# Side-chain changes in a minibinder against GrdX

The starting design is a 74-residue minibinder that lays three β-strands against the GrdX protein from Bacillota. Every structure and binding effect described here comes from computation, not from measurement.

Target sequence: MIISNNKLVNENLSTHVEVLFSEMTLLETMEKARDLIHKGYILLTHPLSGSIKPNDTPYKSIALEKRLGPVDFQSMEIMEQSIARTRSLLEQRAVPDWPEECLEDFRAIDLDLIRNALRI

Starting design: QRYRLRSARARDSNGNLYFLFRAILSSDDDDDDDDDGRNSRVIIKIAIVEDDEDPEEVEEELEEEFEEEVKRLQ

The two are predicted to dock like this:
Amino acid sequence: MIISNNKLVNENLSTHVEVLFSEMTLLETMEKARDLIHKGYILLTHPLSGSIKPNDTPYKSIALEKRLGPVDFQSMEIMEQSIARTRSLLEQRAVPDWPEECLEDFRAIDLDLIRNALRI
Amino acid sequence: QRYRLRSARARDSNGNLYFLFRAILSSDDDDDDDDDGRNSRVIIKIAIVEDDEDPEEVEEELEEEFEEEVKRLQ
């Protein structure tokens, strides 16, 4: 399963894996992933993977898988630290007002990152 | 290795100026599905321009540095 605010991820990957797509902020996307971890999902990807900071791009995709068993504490720790860092960075500065051409590039980069991480 | 360079600029709510540099690396097979870009690697660099810097000079310098980084990565 991928949770994402990136329409390209929904359009290109929904035929390969379940995509939970919504028009939401990057931070809201991360918070929903945390909610899934509380329900027994584990992280398949790091929420802050790649070289782009969460206050440089408005797009985020996170892959998770549901596992039987107790809540995965490693996933929870990674997710909470990632949310805290994202909040700290956004307090320092909002995402730049990128023109649409750049937003297209950020959507494409986010798609490539999650696709490569999942090998699909 | 073939690549295309793109650059753009933006400001944040505080008026700080940023550059985005993007290199789209083509493989030998990219022409067959160029629409999708599925096999293309993308390299980016984001930079903030300091208040005491000339934006045009900084953009040129950073673009040259970025292209050299891309060439080393092949």
């Amino acid at each position: 399963m991928i949770i994402s605010n990136n329409k390209l991820v929904n359009e290109n990957l929904s035929t390969h894996v379940e995509v939970l797509f919504s028009e939401m902020t990057l931070l809201e996307t991360m918070e929903k992933a945390r909610d899934l971890i509380h329900k027994g999902y584990i992280l398949l990807t790091h929420p802050l993977s790649g070289s782009i900071k969460p206050n440089d791009t408005p797009y985020k995709s996170i892959a998770l898988e549901k596992r039987l068993g107790p809540v995965d504490f490693q996933s929870m720790e990674i997710m909470e630290q990632s949310i805290a860092r994202t909040r700290s960075l956004l307090e320092q500065r909002a995402v730049p007002d990128w023109p649409e051409e750049c937003l297209e590039d950020f959507r494409a980069i986010d798609l490539d990152l999650i696709r490569n991480a999942l090998r699909i | 290795q073939r690549y295309r360079l793109r650059s753009a600029r933006a400001r944040d709510s505080n008026g700080n100026l940023y550059f985005l540099f993007r290199a789209i690396l083509s493989s030998d097979d990219d022409d067959d599905d160029d629409d999708d870009g599925r096999n293309s690697r993308v390299i980016i660099k984001i930079a903030i321009v300091e208040d005491d810097e000339d934006p045009e000079e900084v953009e040129e310098e950073l673009e040259e540095e970025f292209e050299e980084e891309v060439k080393r990565l092949q």

On the binder's first strand, Arg6 forms a salt bridge with target Asp105, Ala10 rests on target Trp98, and Arg11 makes a backbone-to-backbone hydrogen bond with target Asp97. On the second, Tyr18 and Leu20 also meet target Trp98, while Arg22 pairs with target Asp105. The third strand sets Val42, Ile44 and Ile46 against a largely nonpolar patch that includes target Ile52, Phe106 and Ile109.

## Ala10Phe + Arg38Lys

This variant is built from the starting design and is predicted to be the weaker binder. Binder Ala10 offers only a methyl group to target Trp98, and a phenyl ring may not fit there. Binder Arg38, in a loop, hydrogen-bonds to target Asn12 and lies near the like charge of target Arg115; lysine keeps that charge. The variant has no reliable placement, so its new contacts are unknown.

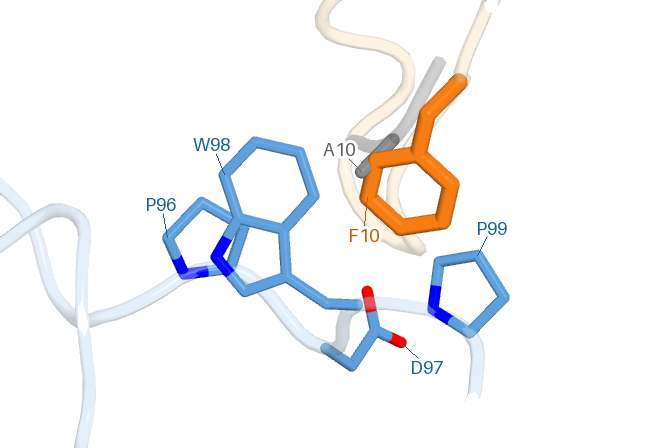
Ala10Phe beside target Pro96, Asp97, Trp98 and Pro99, with the old side chain gray, the new one orange and target residues blue. Each close-up shows one of several predicted models, with close polar atoms joined by dashes; some don't hold up in repeat predictions, and the text doesn't count them.

## Asp12Phe + Ser40Tyr

Consider Asp12Phe + Ser40Tyr, which greatly hurts predicted binding. Binder Asp12 only grazes target Arg93, Ala94 and Pro96, and binder Ser40 just reaches target Asp112. Both become large aromatics, and no dependable complex emerges. Such light contacts do little to explain so large a loss.

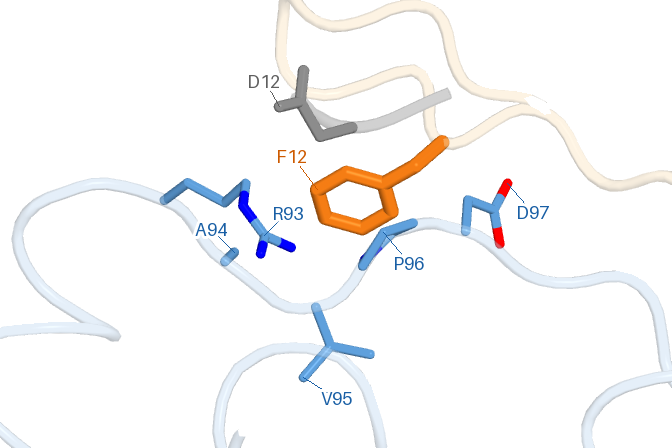
Asp12Phe near target Arg93, Ala94 and Pro96, with the variant laid onto the earlier pose.

## Arg6His + Arg11Val + Tyr18Gln

The binder with these mutations is predicted to underperform the best design so far. Histidine is shorter than arginine and mostly neutral, so it is unlikely to keep the salt bridge to target Asp105. Binder Tyr18 gives up a ring that lies against target Arg93, Pro96 and Trp98, while valine at 11 could in principle keep the backbone bond. With the pose uncertain, these effects cannot be separated.

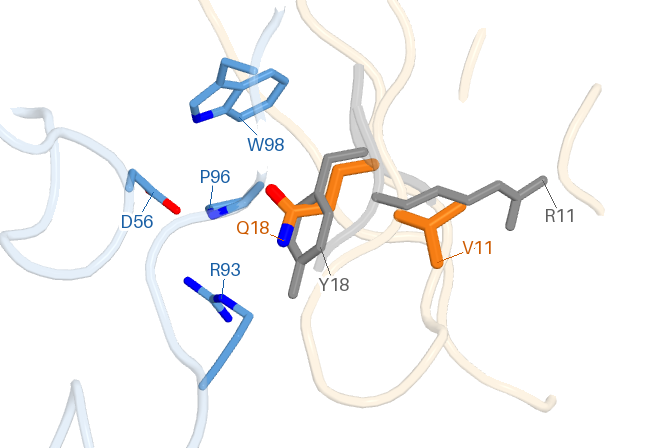
Tyr18Gln and Arg11Val with target Arg93, Pro96 and Trp98.

## Ala10Trp + Gly37Ala + Ile44Met

This variant is expected to bind far less strongly, and the model cannot place it with confidence. Tryptophan may crowd the spot where binder Ala10 meets target Trp98. Methionine is more flexible than binder Ile44 and may fit less snugly against target Ile52 and Ile109. Binder Gly37 has no consistent target contact to lose.

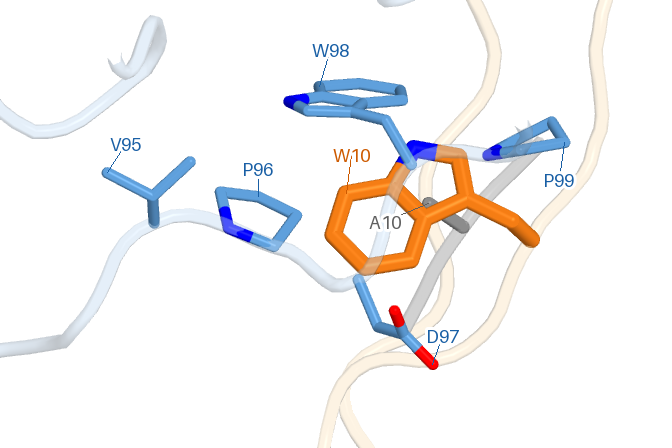
Ala10Trp near target Pro96, Trp98 and Pro99, with the variant laid onto the earlier pose.

## Ala10Lys + Phe19Tyr + Leu20Phe

Ala10Lys + Phe19Tyr + Leu20Phe impairs predicted binding. Binder Leu20 lies against target Trp98, Cys102 and Phe106, where a rigid ring may be too bulky. Lysine at 10 would bring length and charge to the same tryptophan, which binder Phe19 only brushes. The pose is unresolved, so crowding remains an inference.

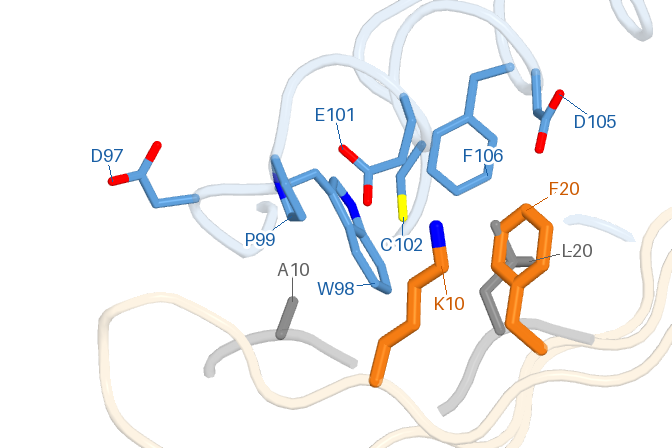
Leu20Phe and Ala10Lys with target Trp98, Cys102 and Phe106.

## Ala10Gly + Gly37Arg

Here the predicted binding is much weakened, and the variant finds no settled position. Glycine removes the methyl that touches target Trp98 and tends to destabilize a strand, while arginine restricts a flexible binder loop. Since both larger and smaller replacements accompany losses, alanine may be the size that fits at 10, although none of these changes comes alone.

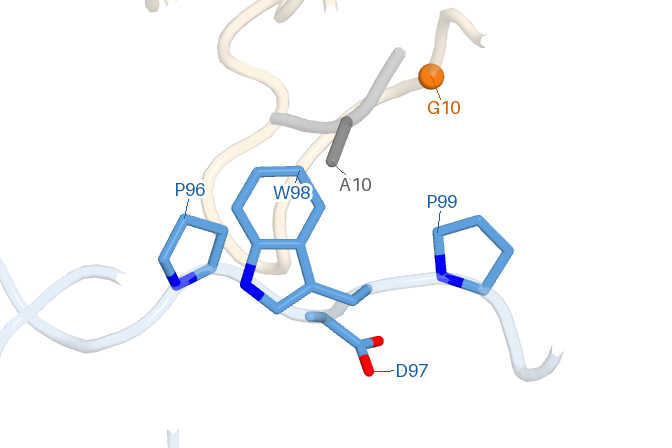
Ala10Gly beside target Pro96, Asp97, Trp98 and Pro99.

## Leu20Val + Ser40Arg + Ile46Trp

Toward the target, this variant is the weaker binder in the prediction. Binder Ile46 sits against target Asp56, Trp98 and Phe106, and tryptophan may overfill that space. Valine shortens the neighbouring side chain at 20, and arginine at 40 puts a positive charge near target Asp112. No trustworthy pose shows whether those charges pair.

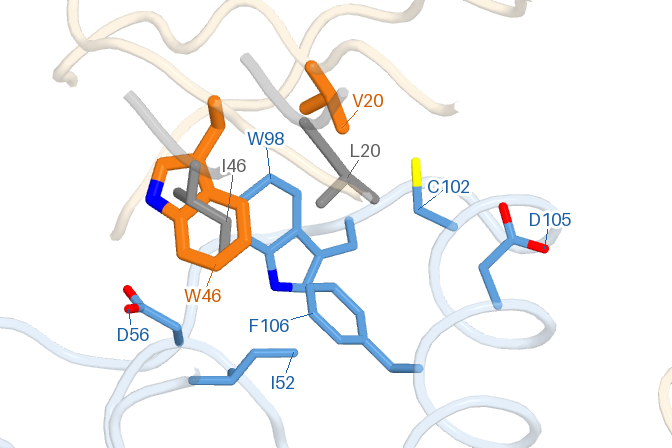
Ile46Trp and Leu20Val with target Asp56, Trp98, Cys102 and Phe106.

## Ala10Asn + Val42Gln

Next comes Ala10Asn + Val42Gln, which is predicted to hurt binding badly. Binder Ala10 and Val42 make nonpolar contacts with target Trp98 and Ile109, respectively. Amides in their place could lose water without finding hydrogen-bond partners, though the modelled complex is too uncertain to confirm this.

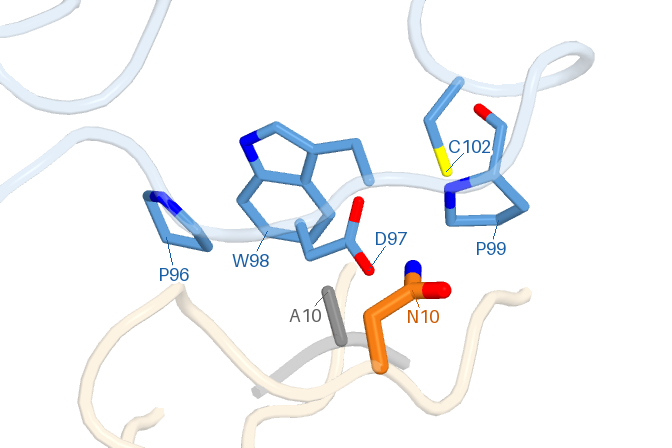
Ala10Asn near target Pro96, Trp98 and Pro99, with the variant laid onto the earlier pose.

## Ser40Ala + Val42Ser + Ile44Arg

This binder falls far short of the best design so far in predicted binding, and it has no clear docking position. Serine offers target Ile109 less nonpolar surface than binder Val42 does, and arginine at 44 brings a charge to target Ile52 and Ile109. Disrupting that patch is a likelier cause than losing the marginal contact of binder Ser40.

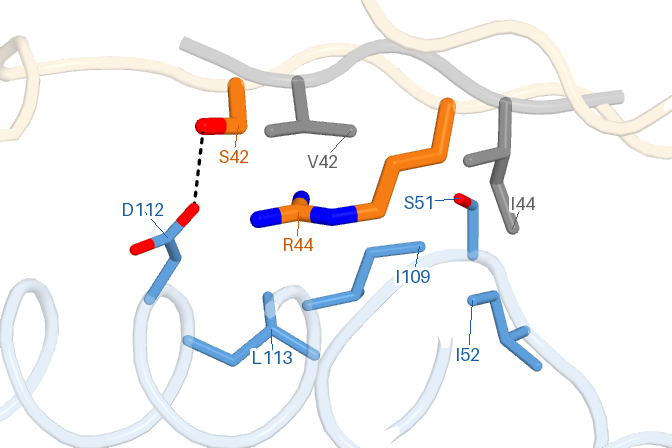
Ile44Arg and Val42Ser with target Ile52, Ile109 and Asp112.

## Asn16Arg + Leu20Ala

The Asn16Arg + Leu20Ala variant is predicted to bind more strongly, and it becomes the best design so far. Binder Ala20 still touches target Trp98 but gives up leucine's contacts with target Cys102 and Phe106. Meanwhile, binder Ala8 gains target Pro99 and Cys102, Ala10 gains target Pro96, and Arg38 no longer sits close to target Arg115.

The smaller side chain may let the first strand settle closer. Binder position 16 has no regular contact before or after, but an indirect contribution cannot be excluded.

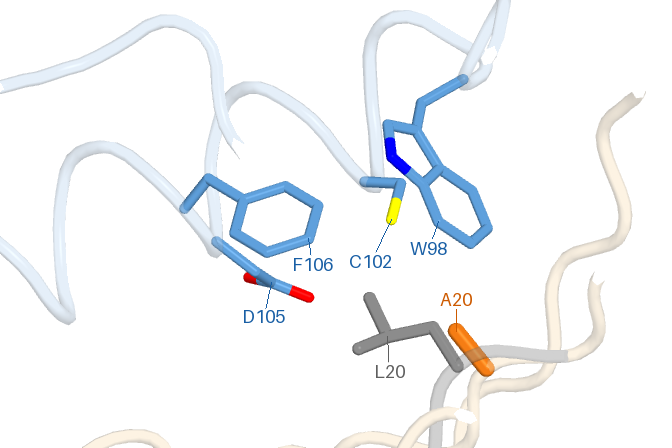
Leu20Ala with target Trp98, Cys102, Asp105 and Phe106.

## Ala20Arg + Arg22Glu

Ala20Arg + Arg22Glu severely impairs predicted binding, leaving no reliable pose. Binder Arg22 lies against target Cys102 and forms a salt bridge with target Asp105, so glutamate would turn attraction into repulsion. Arginine at 20 also puts a long, charged chain where a methyl meets target Trp98. Either could account for the loss.

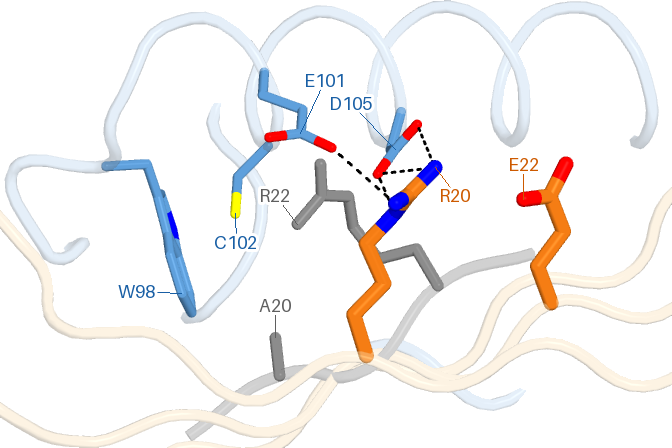
Ala20Arg and Arg22Glu with target Trp98, Glu101, Cys102 and Asp105.

## Arg11Gln + Ile44Tyr + Ile46Phe

For this variant, computed binding is far weaker and the placement is doubtful. Binder Ile44 and Ile46 both touch target Phe106, with target Ile52 and Ile109 beside the former and Trp98 beside the latter. Adjacent aromatic rings may be too much for this surface. Glutamine at 11 removes a charge but could still bond to target Asp97 through its backbone.

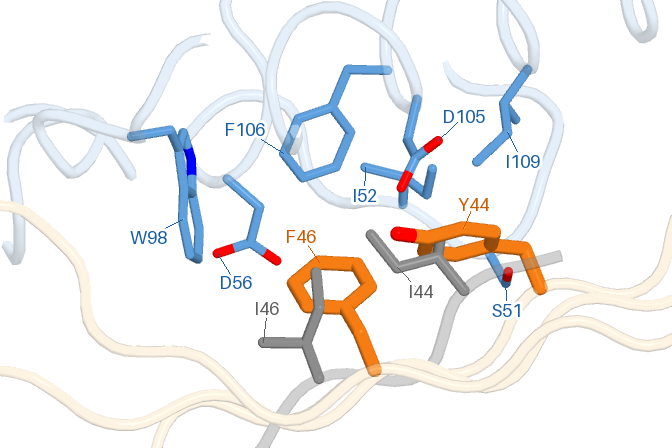
Ile44Tyr and Ile46Phe with target Ile52, Trp98, Phe106 and Ile109.

## Arg11Lys + Val42Arg

This variant is predicted to bind about as well as the best design so far, and it is not carried forward. Binder Lys11 keeps the backbone-to-backbone bond with target Asp97. Binder Arg42 still touches target Ala108 and Ile109, presumably through its hydrocarbon stem, and adds a salt bridge with target Asp105. Binder Arg22 also gains a hydrogen bond to the backbone of target Glu101. The cost of shedding water may offset these new polar contacts.

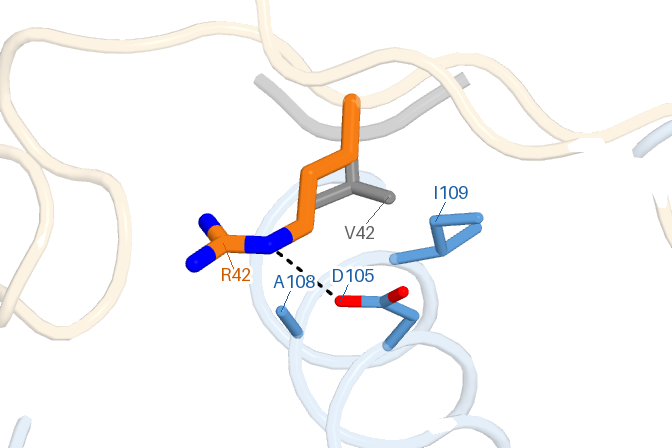
Val42Arg with target Asp105, Ala108 and Ile109.

## Ala8Glu + Arg11Phe

Turn to Ala8Glu + Arg11Phe, which strongly hurts predicted binding. Binder Glu8 keeps alanine's contacts with target Pro99 and Cys102 but brings a negative charge close to target Glu101. Binder Arg6 loses its salt bridge with target Asp105, and Ala10 loses target Pro96 and Asp97. Since binder Phe11 keeps the backbone-to-backbone bond, repulsion at 8 is a plausible cause, though it is not isolated.

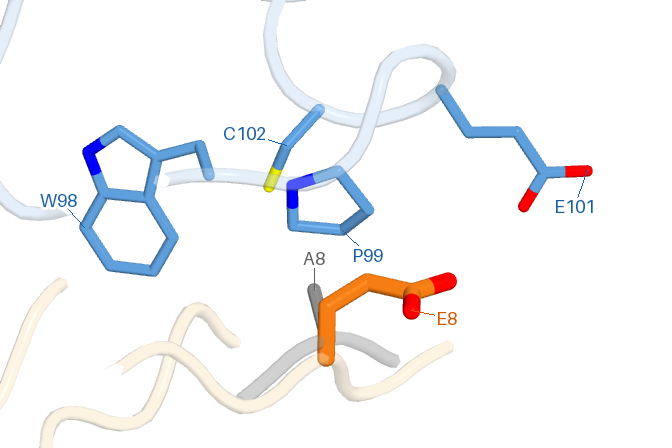
Ala8Glu with target Pro99, Glu101 and Cys102.

## Arg9Glu + Tyr18Pro + Ile46Val

The binder with these mutations is expected to perform far below the best design so far, and its pose is undetermined. Proline at 18 removes the ring that meets target Arg93, Pro96 and Trp98, and its lack of a backbone NH could disrupt the strand. Binder Arg9, in slight contact with target Trp98 and Pro99, reverses charge, while valine trims one carbon from binder Ile46.

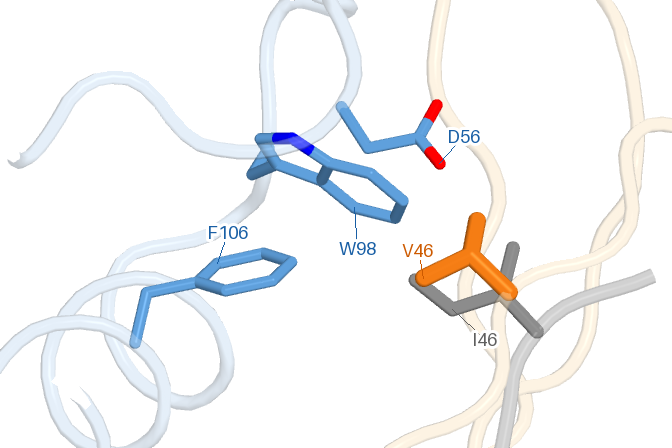
Ile46Val with target Asp56, Trp98 and Phe106.

## Val42Leu + Ile48Glu

This variant is expected to bind more strongly, and both mutations join the best design so far. Binder Leu42 meets target Asp105, Ala108 and Ile109 as valine does, and its extra reach may fill the space better. Binder Glu48 loses isoleucine's faint touch on target Arg93 and makes no lasting contact. Elsewhere, binder Asp12 settles against target Arg93, and Ile44 against target Asp105. The predicted gain belongs to the pair.

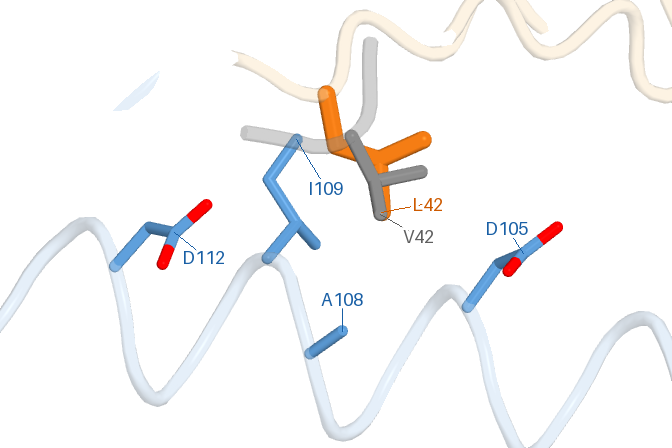
Val42Leu with target Asp105, Ala108, Ile109 and Asp112.

## Arg22Lys + Ile44Phe

Arg22Lys + Ile44Phe sharply impairs modelled binding, and no convincing complex forms. Lysine keeps the charge that pairs with target Asp105 but lacks arginine's broad hydrogen-bonding group. Phenylalanine must fit where binder Ile44 meets target Ile52, Asp105, Phe106 and Ile109. As with methionine, arginine and tyrosine at 44, the loss suggests a preference for isoleucine's compact, branched shape.

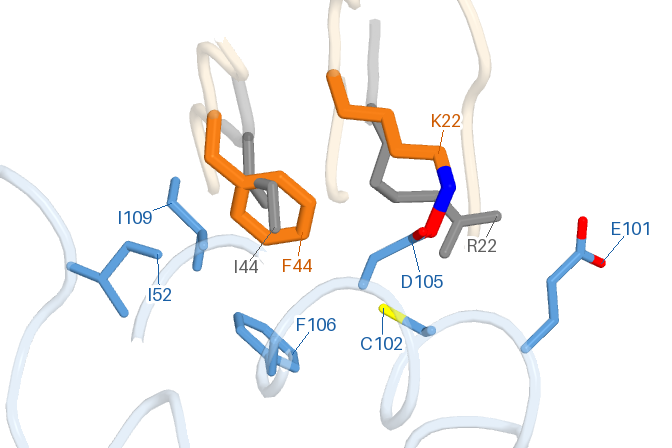
Ile44Phe and Arg22Lys with target Ile52, Asp105, Phe106 and Ile109.

## Arg22Ser + Ile46Glu

Predicted binding is greatly weakened relative to the best design so far. Binder Ser22 hydrogen-bonds to target Asp105 but cannot form the salt bridge. Binder Glu46 loses the contacts with target Asp56, Trp98 and Phe106, perhaps because a carboxylate suits neither the acid nor the rings. The pose shifts: binder Leu42 trades target Ala108 for Ile52 and Phe106, Ile44 leaves target Asp105 and Ile109, and Arg6 bonds to the backbone of target Glu101.

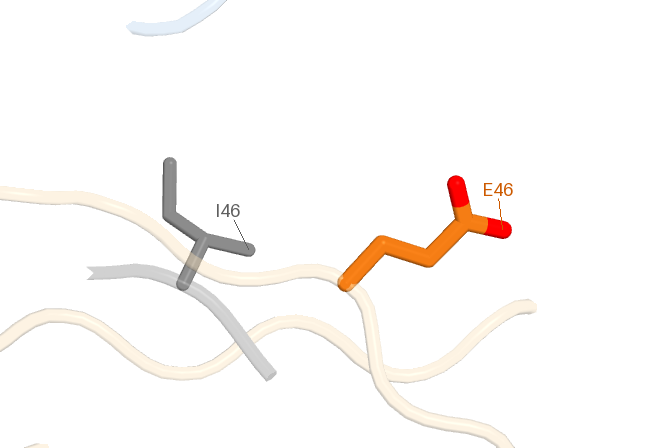
Ile46Glu, with the old binder laid onto the new pose and no target residue near enough to draw.

## Ala8Ser + Tyr18Asn + Ile46Val

This variant is predicted to be the stronger binder, and it replaces the best design so far. Binder Ser8 keeps target Pro99 and Cys102, and Val46 keeps target Asp56, Trp98 and Phe106. Binder Asn18 stays against target Pro96 and Trp98 but loses tyrosine's hydrogen bond and packing with target Arg93.

Nearby, binder Asp12 gains target Pro96, while Ser13 and Asn14 hydrogen-bond to the backbones of target Ala94 and Gln92, respectively. Removing the ring may let this binder loop approach, although no mutation is isolated. Ile46Val is tolerated here, which points to its partners as the cause of the earlier loss.

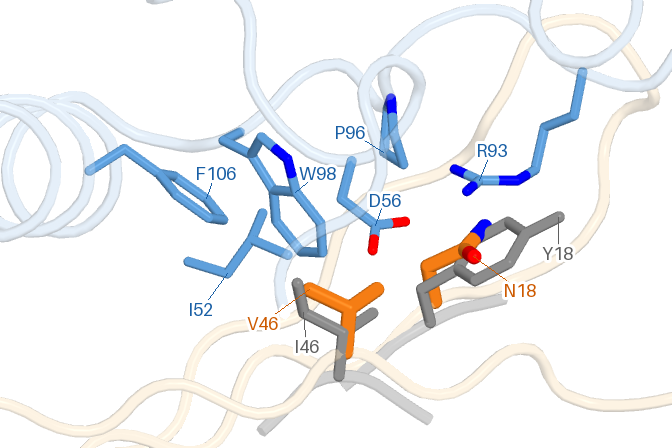
Ile46Val and Tyr18Asn with target Asp56, Arg93, Pro96, Trp98 and Phe106.

## The resulting design

The best design overall carries Ala8Ser + Asn16Arg + Tyr18Asn + Leu20Ala + Val42Leu + Ile46Val + Ile48Glu. It is predicted to bind far better than the start, with a confidently modelled interface.

Final sequence: QRYRLRSSRARDSNGRLNFAFRAILSSDDDDDDDDDGRNSRLIIKVAEVEDDEDPEEVEEELEEEFEEEVKRLQ

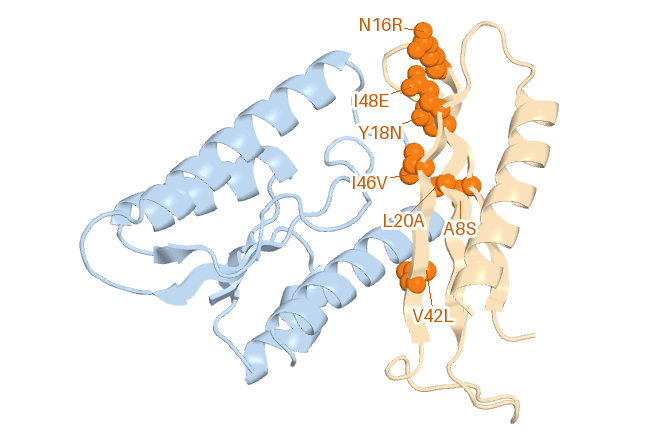
The whole final complex, with the target pale blue, the binder pale orange and side chains that differ from the start as orange spheres.

## What GrdX wants from a binder

Around target Trp98 and its flanking prolines, the predictions favor small binder side chains: serine or alanine at 8, alanine at 10 and 20, and asparagine at 18. Binder residue 11 bonds to target Asp97 through its backbone, with arginine or lysine both workable, and binder Ser13 and Asn14 reach the backbone just upstream in the target.

Across target Ile52, Phe106 and Ile109, they favor branched aliphatic residues: leucine at binder position 42, isoleucine at 44, and valine or isoleucine at 46. Opposite target Asp105, they favor keeping the binder's arginines at 6 and 22.

The predictions disfavor aromatic rings at binder positions 10, 20, 44 and 46, acids at 8, 22 and 46, and proline at 18. Because every variant combines mutations, these preferences are inferred from patterns rather than established for single residues.